# Designing a minibinder against an HK97 gp10 family phage protein

The binder covers a surface of this HK97 gp10 family phage protein made mostly of loops, with a short aromatic-bearing helix among them and a strand at one edge. The binder is a 71-residue helical miniprotein that presents its second and third helices to this surface. All structures and binding outcomes here are computed predictions, and none has been measured.

Target sequence: MGFKVTLLGRARLERRLNAIPKATKELVKKDMEQIAQQIVDKMKAIVPVDTGELRNSIGWTWGRPPKGSTAFAVAKNTLGSEMTLTIYAGNEATLVRSANGRRPYLQKAWIVEFGTSRTPAQPYFRPVWKTERKRVKSKVRSAVRKAVKATQ

Starting binder sequence: MSIKKIIGKLSKKERKKLRKILDSLEYIILYLMQVLATNVPEDEETEEMEKILEGDYKIVQKLLEELKKAE

Folding the sequences together gives this model.
Amino acid sequence: MGFKVTLLGRARLERRLNAIPKATKELVKKDMEQIAQQIVDKMKAIVPVDTGELRNSIGWTWGRPPKGSTAFAVAKNTLGSEMTLTIYAGNEATLVRSANGRRPYLQKAWIVEFGTSRTPAQPYFRPVWKTERKRVKSKVRSAVRKAVKATQ
Amino acid sequence: MSIKKIIGKLSKKERKKLRKILDSLEYIILYLMQVLATNVPEDEETEEMEKILEGDYKIVQKLLEELKKAE
Repeated sequence: MGFKVTLLGRARLERRLNAIPKATKELVKKDMEQIAQQIVDKMKAIVPVDTGELRNSIGWTWGRPPKGSTAFAVAKNTLGSEMTLTIYAGNEATLVRSANGRRPYLQKAWIVEFGTSRTPAQPYFRPVWKTERKRVKSKVRSAVRKAVKATQ
Repeated sequence: MSIKKIIGKLSKKERKKLRKILDSLEYIILYLMQVLATNVPEDEETEEMEKILEGDYKIVQKLLEELKKAE
């Protein structure tokens, strides 16, 4: 495959993505943001609290999460822009040193969710995600229907 | 033969060695899962690798649990 073929494919793809009505893209984007905030709020409500550093590190963003954080979910906005929404937790304050100091730091956000053989798991993301998956699908479908109805 | 039976046939020295190996694997797999979630773009290949690593992590955790029961 030559470079010219790749460039032509990209240009054609960009035109197709830009044909999606702007109003529909904005409604889906707003719904994704609302859903992300609701998931973050629910995660904060059940995450184990010691000093509050892990709870305070839970967030969402478009694009890359903060340095030192760990992504739990990444959702692409496939309606044109290919922007990614990331739900994340952790930062430099929640890093855990290994006992011997030779190994890279582990992130408390992961240890709490998945547990280790020595520390029981206390999941705060996956239980929320299980309950929210159906609701997310329903809200997105509703947003698309409303956007289509509003344009005609 | 079950994993419990295999572990039960090991000597105390053999179980100690196996635990050290499994502790290292547990750390390595957890760290790799963390790296993929933090630094690698989400796509189909990455998602498949995450599922494989999570499955392997659960196997290592089960083996460590069985070793603890056998002490």

Each candidate is made from the best design so far and compared with it. Edits always refer to the binder.

1. Candidate E26Q, Q34L — predicted effect: unfavorable for binding. Both edits lie in helix 2. In the starting design, Glu26 hydrogen-bonds to the target's Ser117, while Gln34 bonds to the backbone of the target's Gln107 and rests against Trp110. Glutamine removes the charge at 26, and leucine has no polar side-chain atoms to offer at 34. The candidate cannot be placed reliably on the target, and either edit may be responsible.

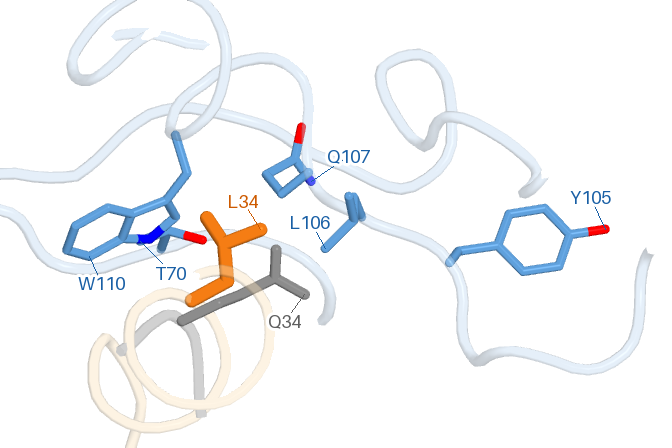
Q34L, laid onto the earlier design's pose near the target's Gln107 and Trp110, with the old side chain gray, the new one orange and target residues blue. Throughout, dashed lines are the polar contacts of just the one model drawn; the description keeps to bonds found in a majority of the models.

2. The binder bearing Y31W and A37W is predicted to stick to the target worse than the best design so far. In helix 2, Tyr31 lies against the target's Pro104 and Leu106, and Ala37 against its Trp110. Two bulky indole rings may crowd these sites, but the binding geometry is too uncertain to tell.

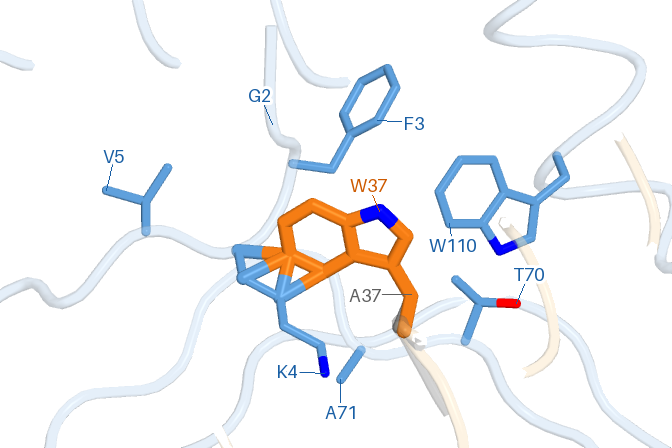
A37W with the target's Thr70, Ala71 and Trp110.

3. Against the target, the S24D, Y27F form is predicted to perform worse than the best design so far. In helix 2, Ser24 hydrogen-bonds to the target's Arg103, and Tyr27 lies along Arg103, Pro104 and Leu106, bonding to the Pro104 backbone. Phenylalanine keeps the ring but lacks the hydroxyl, while aspartate adds a charge. No dependable pose emerges, so the two effects cannot be separated.

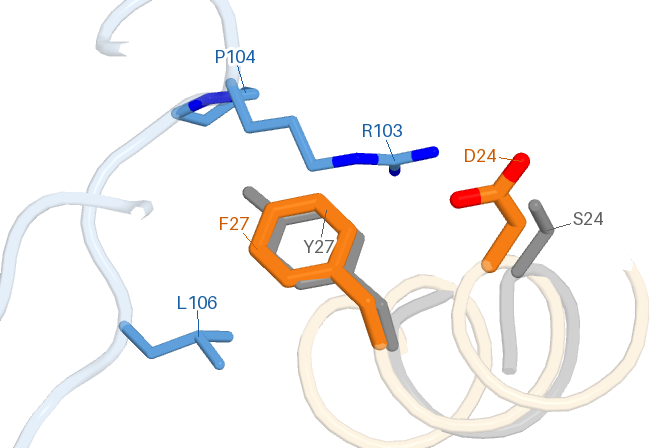
Y27F and S24D with the target's Arg103, Pro104 and Leu106.

4. Candidate Y27S, E42D — computed effect: unfavorable for binding. Serine gives up the ring with which Tyr27 covers the target's Arg103, Pro104 and Leu106. Glu42, in a binder loop, only grazes the target's Val74 and Lys76. Lost nonpolar surface at 27 is a plausible cost, though the pose is uncertain and neither edit is tested alone.

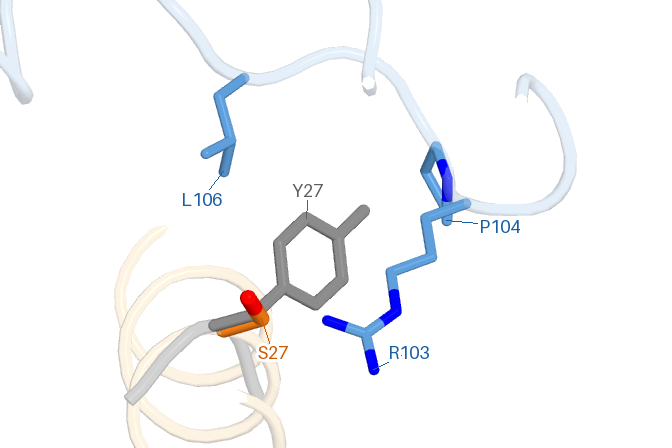
Y27S, laid onto the earlier design's pose, with the target's Arg103, Pro104 and Leu106.

5. The binder bearing Y57H and Q61M is expected to stick to the target better than the best design so far. Both edits lie in helix 3. His57 keeps the hydrogen bond that tyrosine makes to the backbone of the target's Gly115. Gln61 only skims the target from Phe114 to Ser117, whereas the flexible, nonpolar Met61 settles against Thr116. That contact may outweigh some lost packing between the binder's Glu26 and the target's Ser117. Both edits are carried forward.

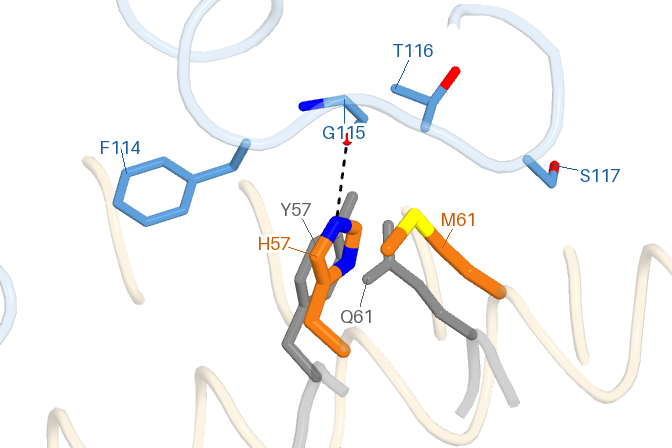
Q61M and Y57H with the target's Phe114, Gly115, Thr116 and Ser117.

6. Against the target, the Y27L, A37S form is predicted to perform far worse than the best design so far. Leucine cannot reproduce Tyr27's hydrogen bond to the target's Pro104 backbone, and serine puts a hydroxyl where Ala37 meets the target's Trp110 ring. Either could matter, and the model offers no trustworthy arrangement to decide between them.

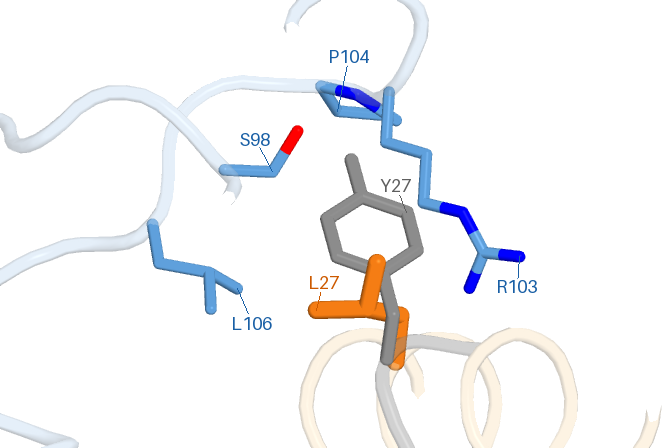
Y27L with the target's Ser98, Arg103, Pro104 and Leu106.

7. Candidate Y27L, I28D — predicted effect: strongly favorable for binding. Ile28, in helix 2, has no stable partner on the target, but Asp28 forms salt bridges with Arg102 and Arg103. Leu27 gives up the tyrosine's contacts with the target's Ser98 and Pro104 while staying against Arg103 and Leu106. The binder shifts: its Leu30 moves from Leu106 to Ile111 and Phe114, and its Glu26 regains packing with Ser117. Since Y27L also appears in candidate 6, the new charge pairing is the likelier source of the gain. Both edits are kept.

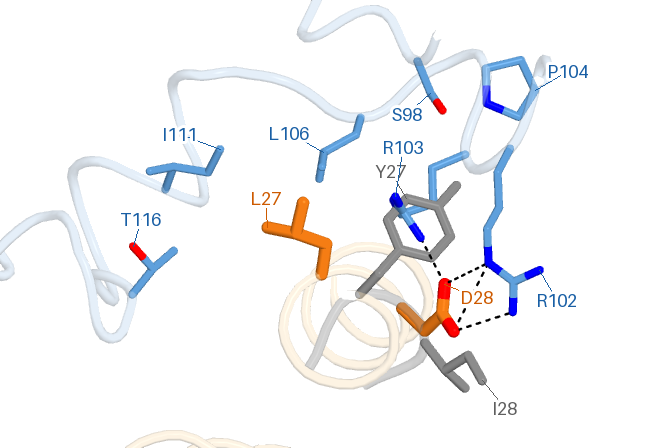
Y27L and I28D with the target's Arg102, Arg103, Leu106 and Ile111.

8. The binder bearing Y31W and Q34Y is predicted to stick to the target far worse than the best design so far. Tyr31 now lines the target loop from Arg103 to Leu106. Gln34 sits among the target's Thr70, Leu106, Gln107 and Trp110, hydrogen-bonding to the backbone of Tyr105 and Gln107. Larger rings probably fit this close arrangement poorly, though no reliable pose is available to confirm it.

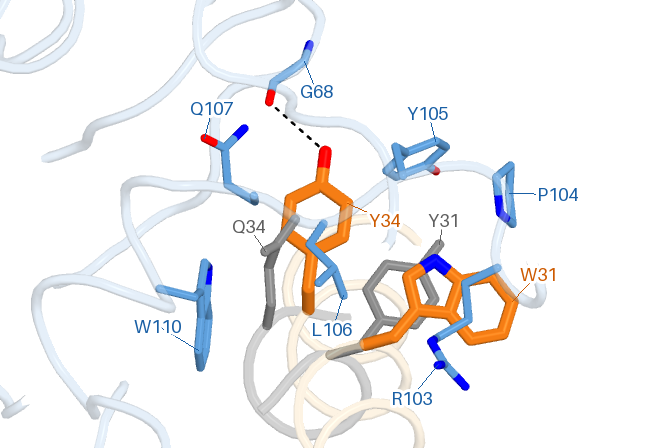
Q34Y and Y31W with the target's Arg103 to Gln107 and Trp110.

9. Against the target, the D28N, T38V form is expected to perform far worse than the best design so far. Both edits preserve shape but alter chemistry. Asparagine removes the charge that pairs Asp28 with the target's Arg102 and Arg103. Valine removes the hydroxyl of Thr38, a helix 2 residue that bonds to the target's Thr70 and the Ala71 backbone. The placement becomes uncertain, suggesting that shape alone is insufficient at one or both sites.

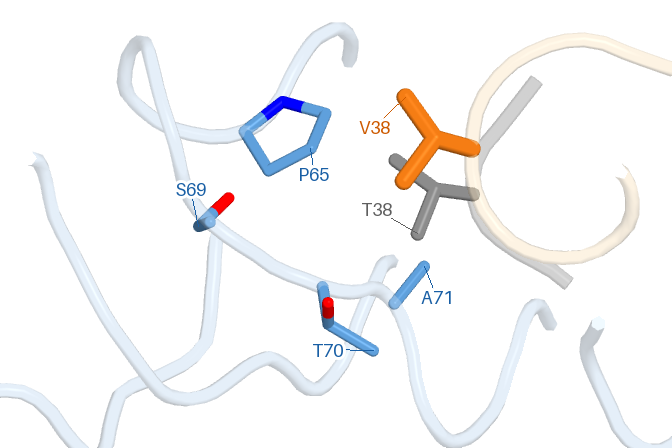
T38V with the target's Ser69, Thr70 and Ala71.

10. Candidate Q34F, M61S — computed effect: strongly unfavorable for binding. Phenylalanine lacks the amide with which Gln34 holds the target's backbone, and serine is probably too short to replace Met61 against the target's Gly115 and Thr116. The model finds no convincing way to seat this binder.

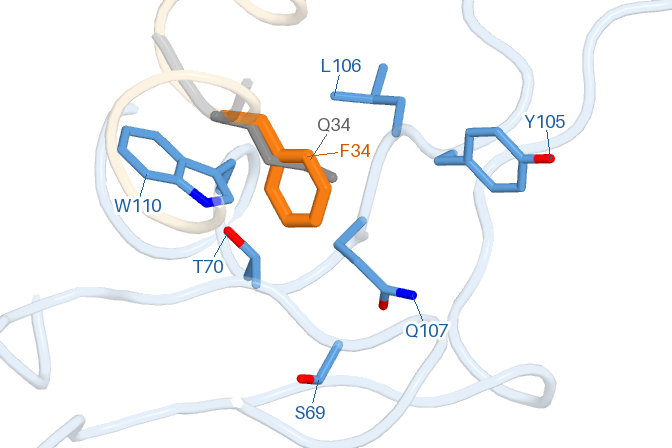
Q34F, laid onto the earlier design's pose, with the target's Thr70, Tyr105, Gln107 and Trp110.

11. The binder bearing L27F and T38L is predicted to stick to the target far worse than the best design so far. Phenylalanine returns a ring to the spot where Leu27 meets the target's Arg103 and Leu106. Leucine at 38 adds bulk and cannot hydrogen-bond to the target's Thr70 or Ala71. The pose is again unresolved, as in candidate 9, which also removes the Thr38 hydroxyl.

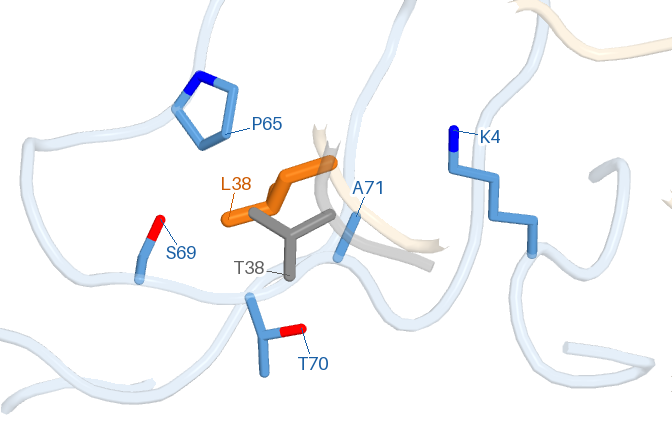
T38L with the target's Ser69, Thr70 and Ala71.

12. Against the target, the A37I, E54D form is predicted to perform worse than the best design so far. Ile37 touches the target's Trp110, as alanine does. In helix 3, the shorter Asp54 keeps glutamate's contact with the target's Phe114 and its salt bridge to Arg126. The binder's Thr38 even gains packing against Ala71, so the contacts do not explain the decline.

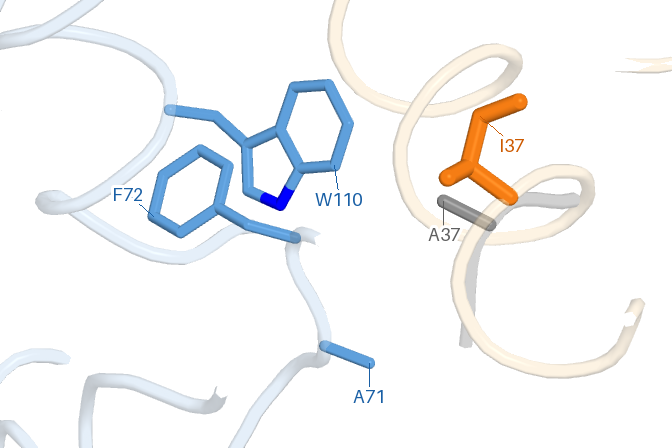
A37I with the target's Ala71, Phe72 and Trp110.

13. Candidate M33F, Q34F — predicted effect: strongly unfavorable for binding. Met33, in helix 2, fits against the target's Trp110 and Phe114, and a rigid ring may adapt less well there. Phe34 again forfeits the amide's hydrogen bonds. Like every other replacement of Gln34, this one leaves the pose in doubt, although each comes with a second edit.

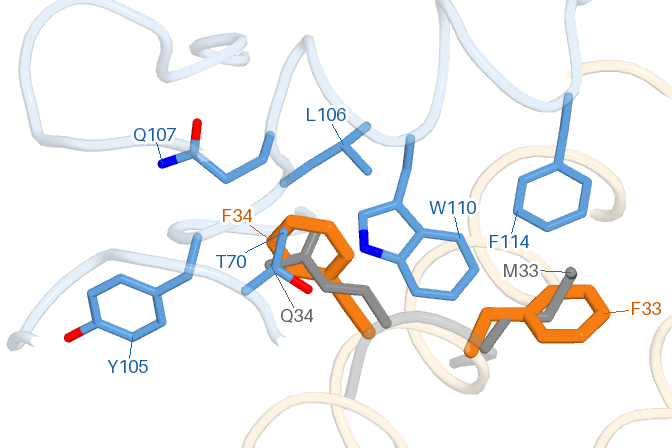
Q34F and M33F, laid onto the earlier design's pose, with the target's Gln107, Trp110 and Phe114.

14. The binder bearing N39L and E42D is expected to stick to the target far worse than the best design so far. Asn39, in helix 2, brushes the target's Arg64, and Glu42 brushes its Val74. Neither replacement keeps a stable contact. Nearby, the binder's Thr38 loses its hydrogen bonds to Thr70 and Ala71, and its Gln34 no longer touches Thr70. These peripheral residues may therefore help hold their neighbors against the target's strand.

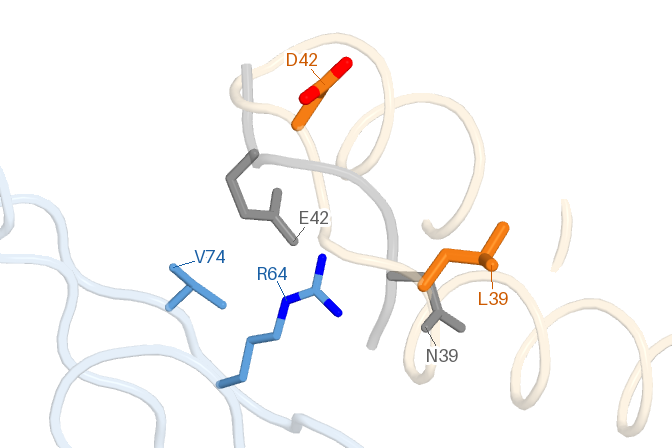
E42D and N39L with the target's Arg64 and Val74.

15. Against the target, the D28G, L30I form is predicted to perform far worse than the best design so far. Glycine abolishes Asp28's salt bridges to the target's Arg102 and Arg103, and generally destabilizes helices. The beta-branched Ile30 meets the target's Trp110 and Thr116 instead of Ile111 and Phe114. The binder shifts, its Ser24 and Leu27 lose contacts with Arg103, and its Glu26 leaves Thr116. New contacts from Leu27 to Ser98 and from Met61 to Ser117 apparently do not compensate.

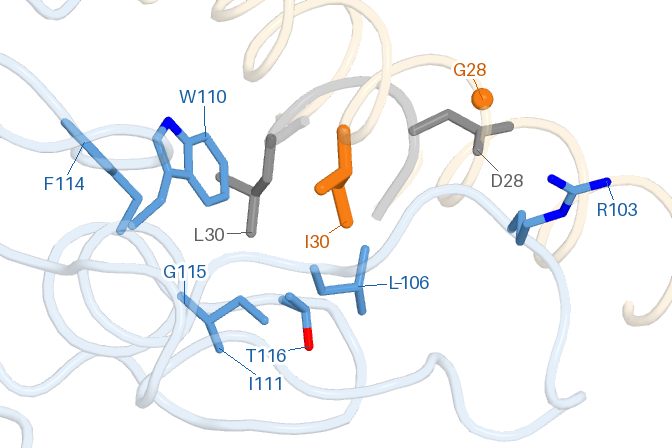
L30I and D28G with the target's Arg103, Trp110, Ile111, Phe114 and Thr116.

16. Candidate S24D, E26V — computed effect: favorable for binding. Ser24 hydrogen-bonds with the target's Arg102 and Arg103, whereas Asp24 forms salt bridges with both. Val26 keeps contact with the target's Thr116 but gives up Ser117, to which the binder's Asp23 now bonds in place of its salt bridge with Arg118. The binder's Leu27 also reaches Ile111, and its Tyr31 bonds to the Tyr105 backbone. Added charge complementarity may help, but S24D also appears in candidate 3, so any benefit probably depends on its surroundings. Both edits are kept.

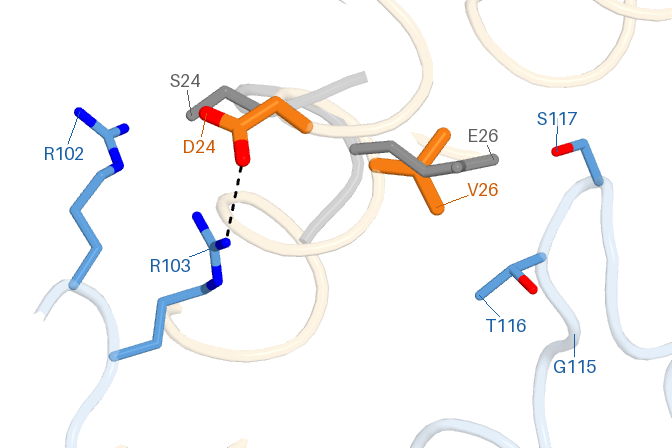
E26V and S24D with the target's Arg102, Arg103, Thr116 and Ser117.

Candidate 16 is the best design overall, carrying S24D, E26V, Y27L, I28D, Y57H and Q61M. Its interface is modelled with confidence, and it is predicted to bind far better than the starting design.

Final binder sequence: MSIKKIIGKLSKKERKKLRKILDDLVLDILYLMQVLATNVPEDEETEEMEKILEGDHKIVMKLLEELKKAE

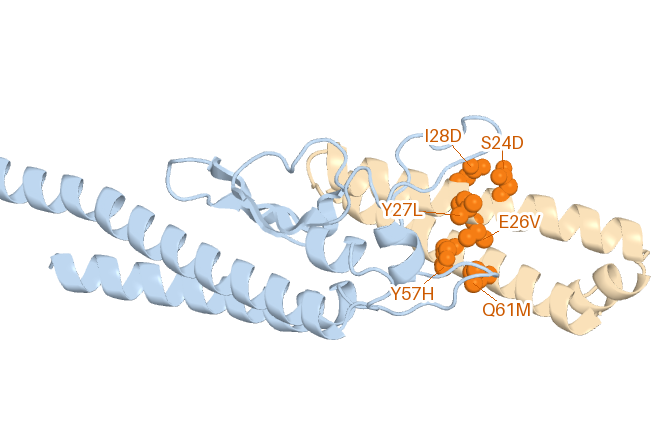
The whole final complex, with the target pale blue, the binder pale orange and side chains that differ from the start as orange spheres.

What does this target want? Because the edits come in pairs, preferences at single positions remain inferences. The predictions favor acidic residues at binder positions 24 and 28, facing the target's Arg102 and Arg103, with Glu54 retained opposite Arg126. They favor a nonpolar core of Leu27, Leu30, Met33 and a small Ala37 over the target's Leu106, Trp110, Ile111 and Phe114, with Val26 and Met61 against Thr116. They also favor hydrogen-bonding side chains where the target's backbone is exposed: Tyr31 and Gln34 at Tyr105 and Gln107, Thr38 at Ala71, and His57 at Gly115.

The predictions argue against extra aromatic bulk at binder positions 31, 33, 34 and 37, against removing the charge at 28, the amide at 34 or the hydroxyl at 38, and against treating the lightly engaged Asn39 and Glu42 as free to change together.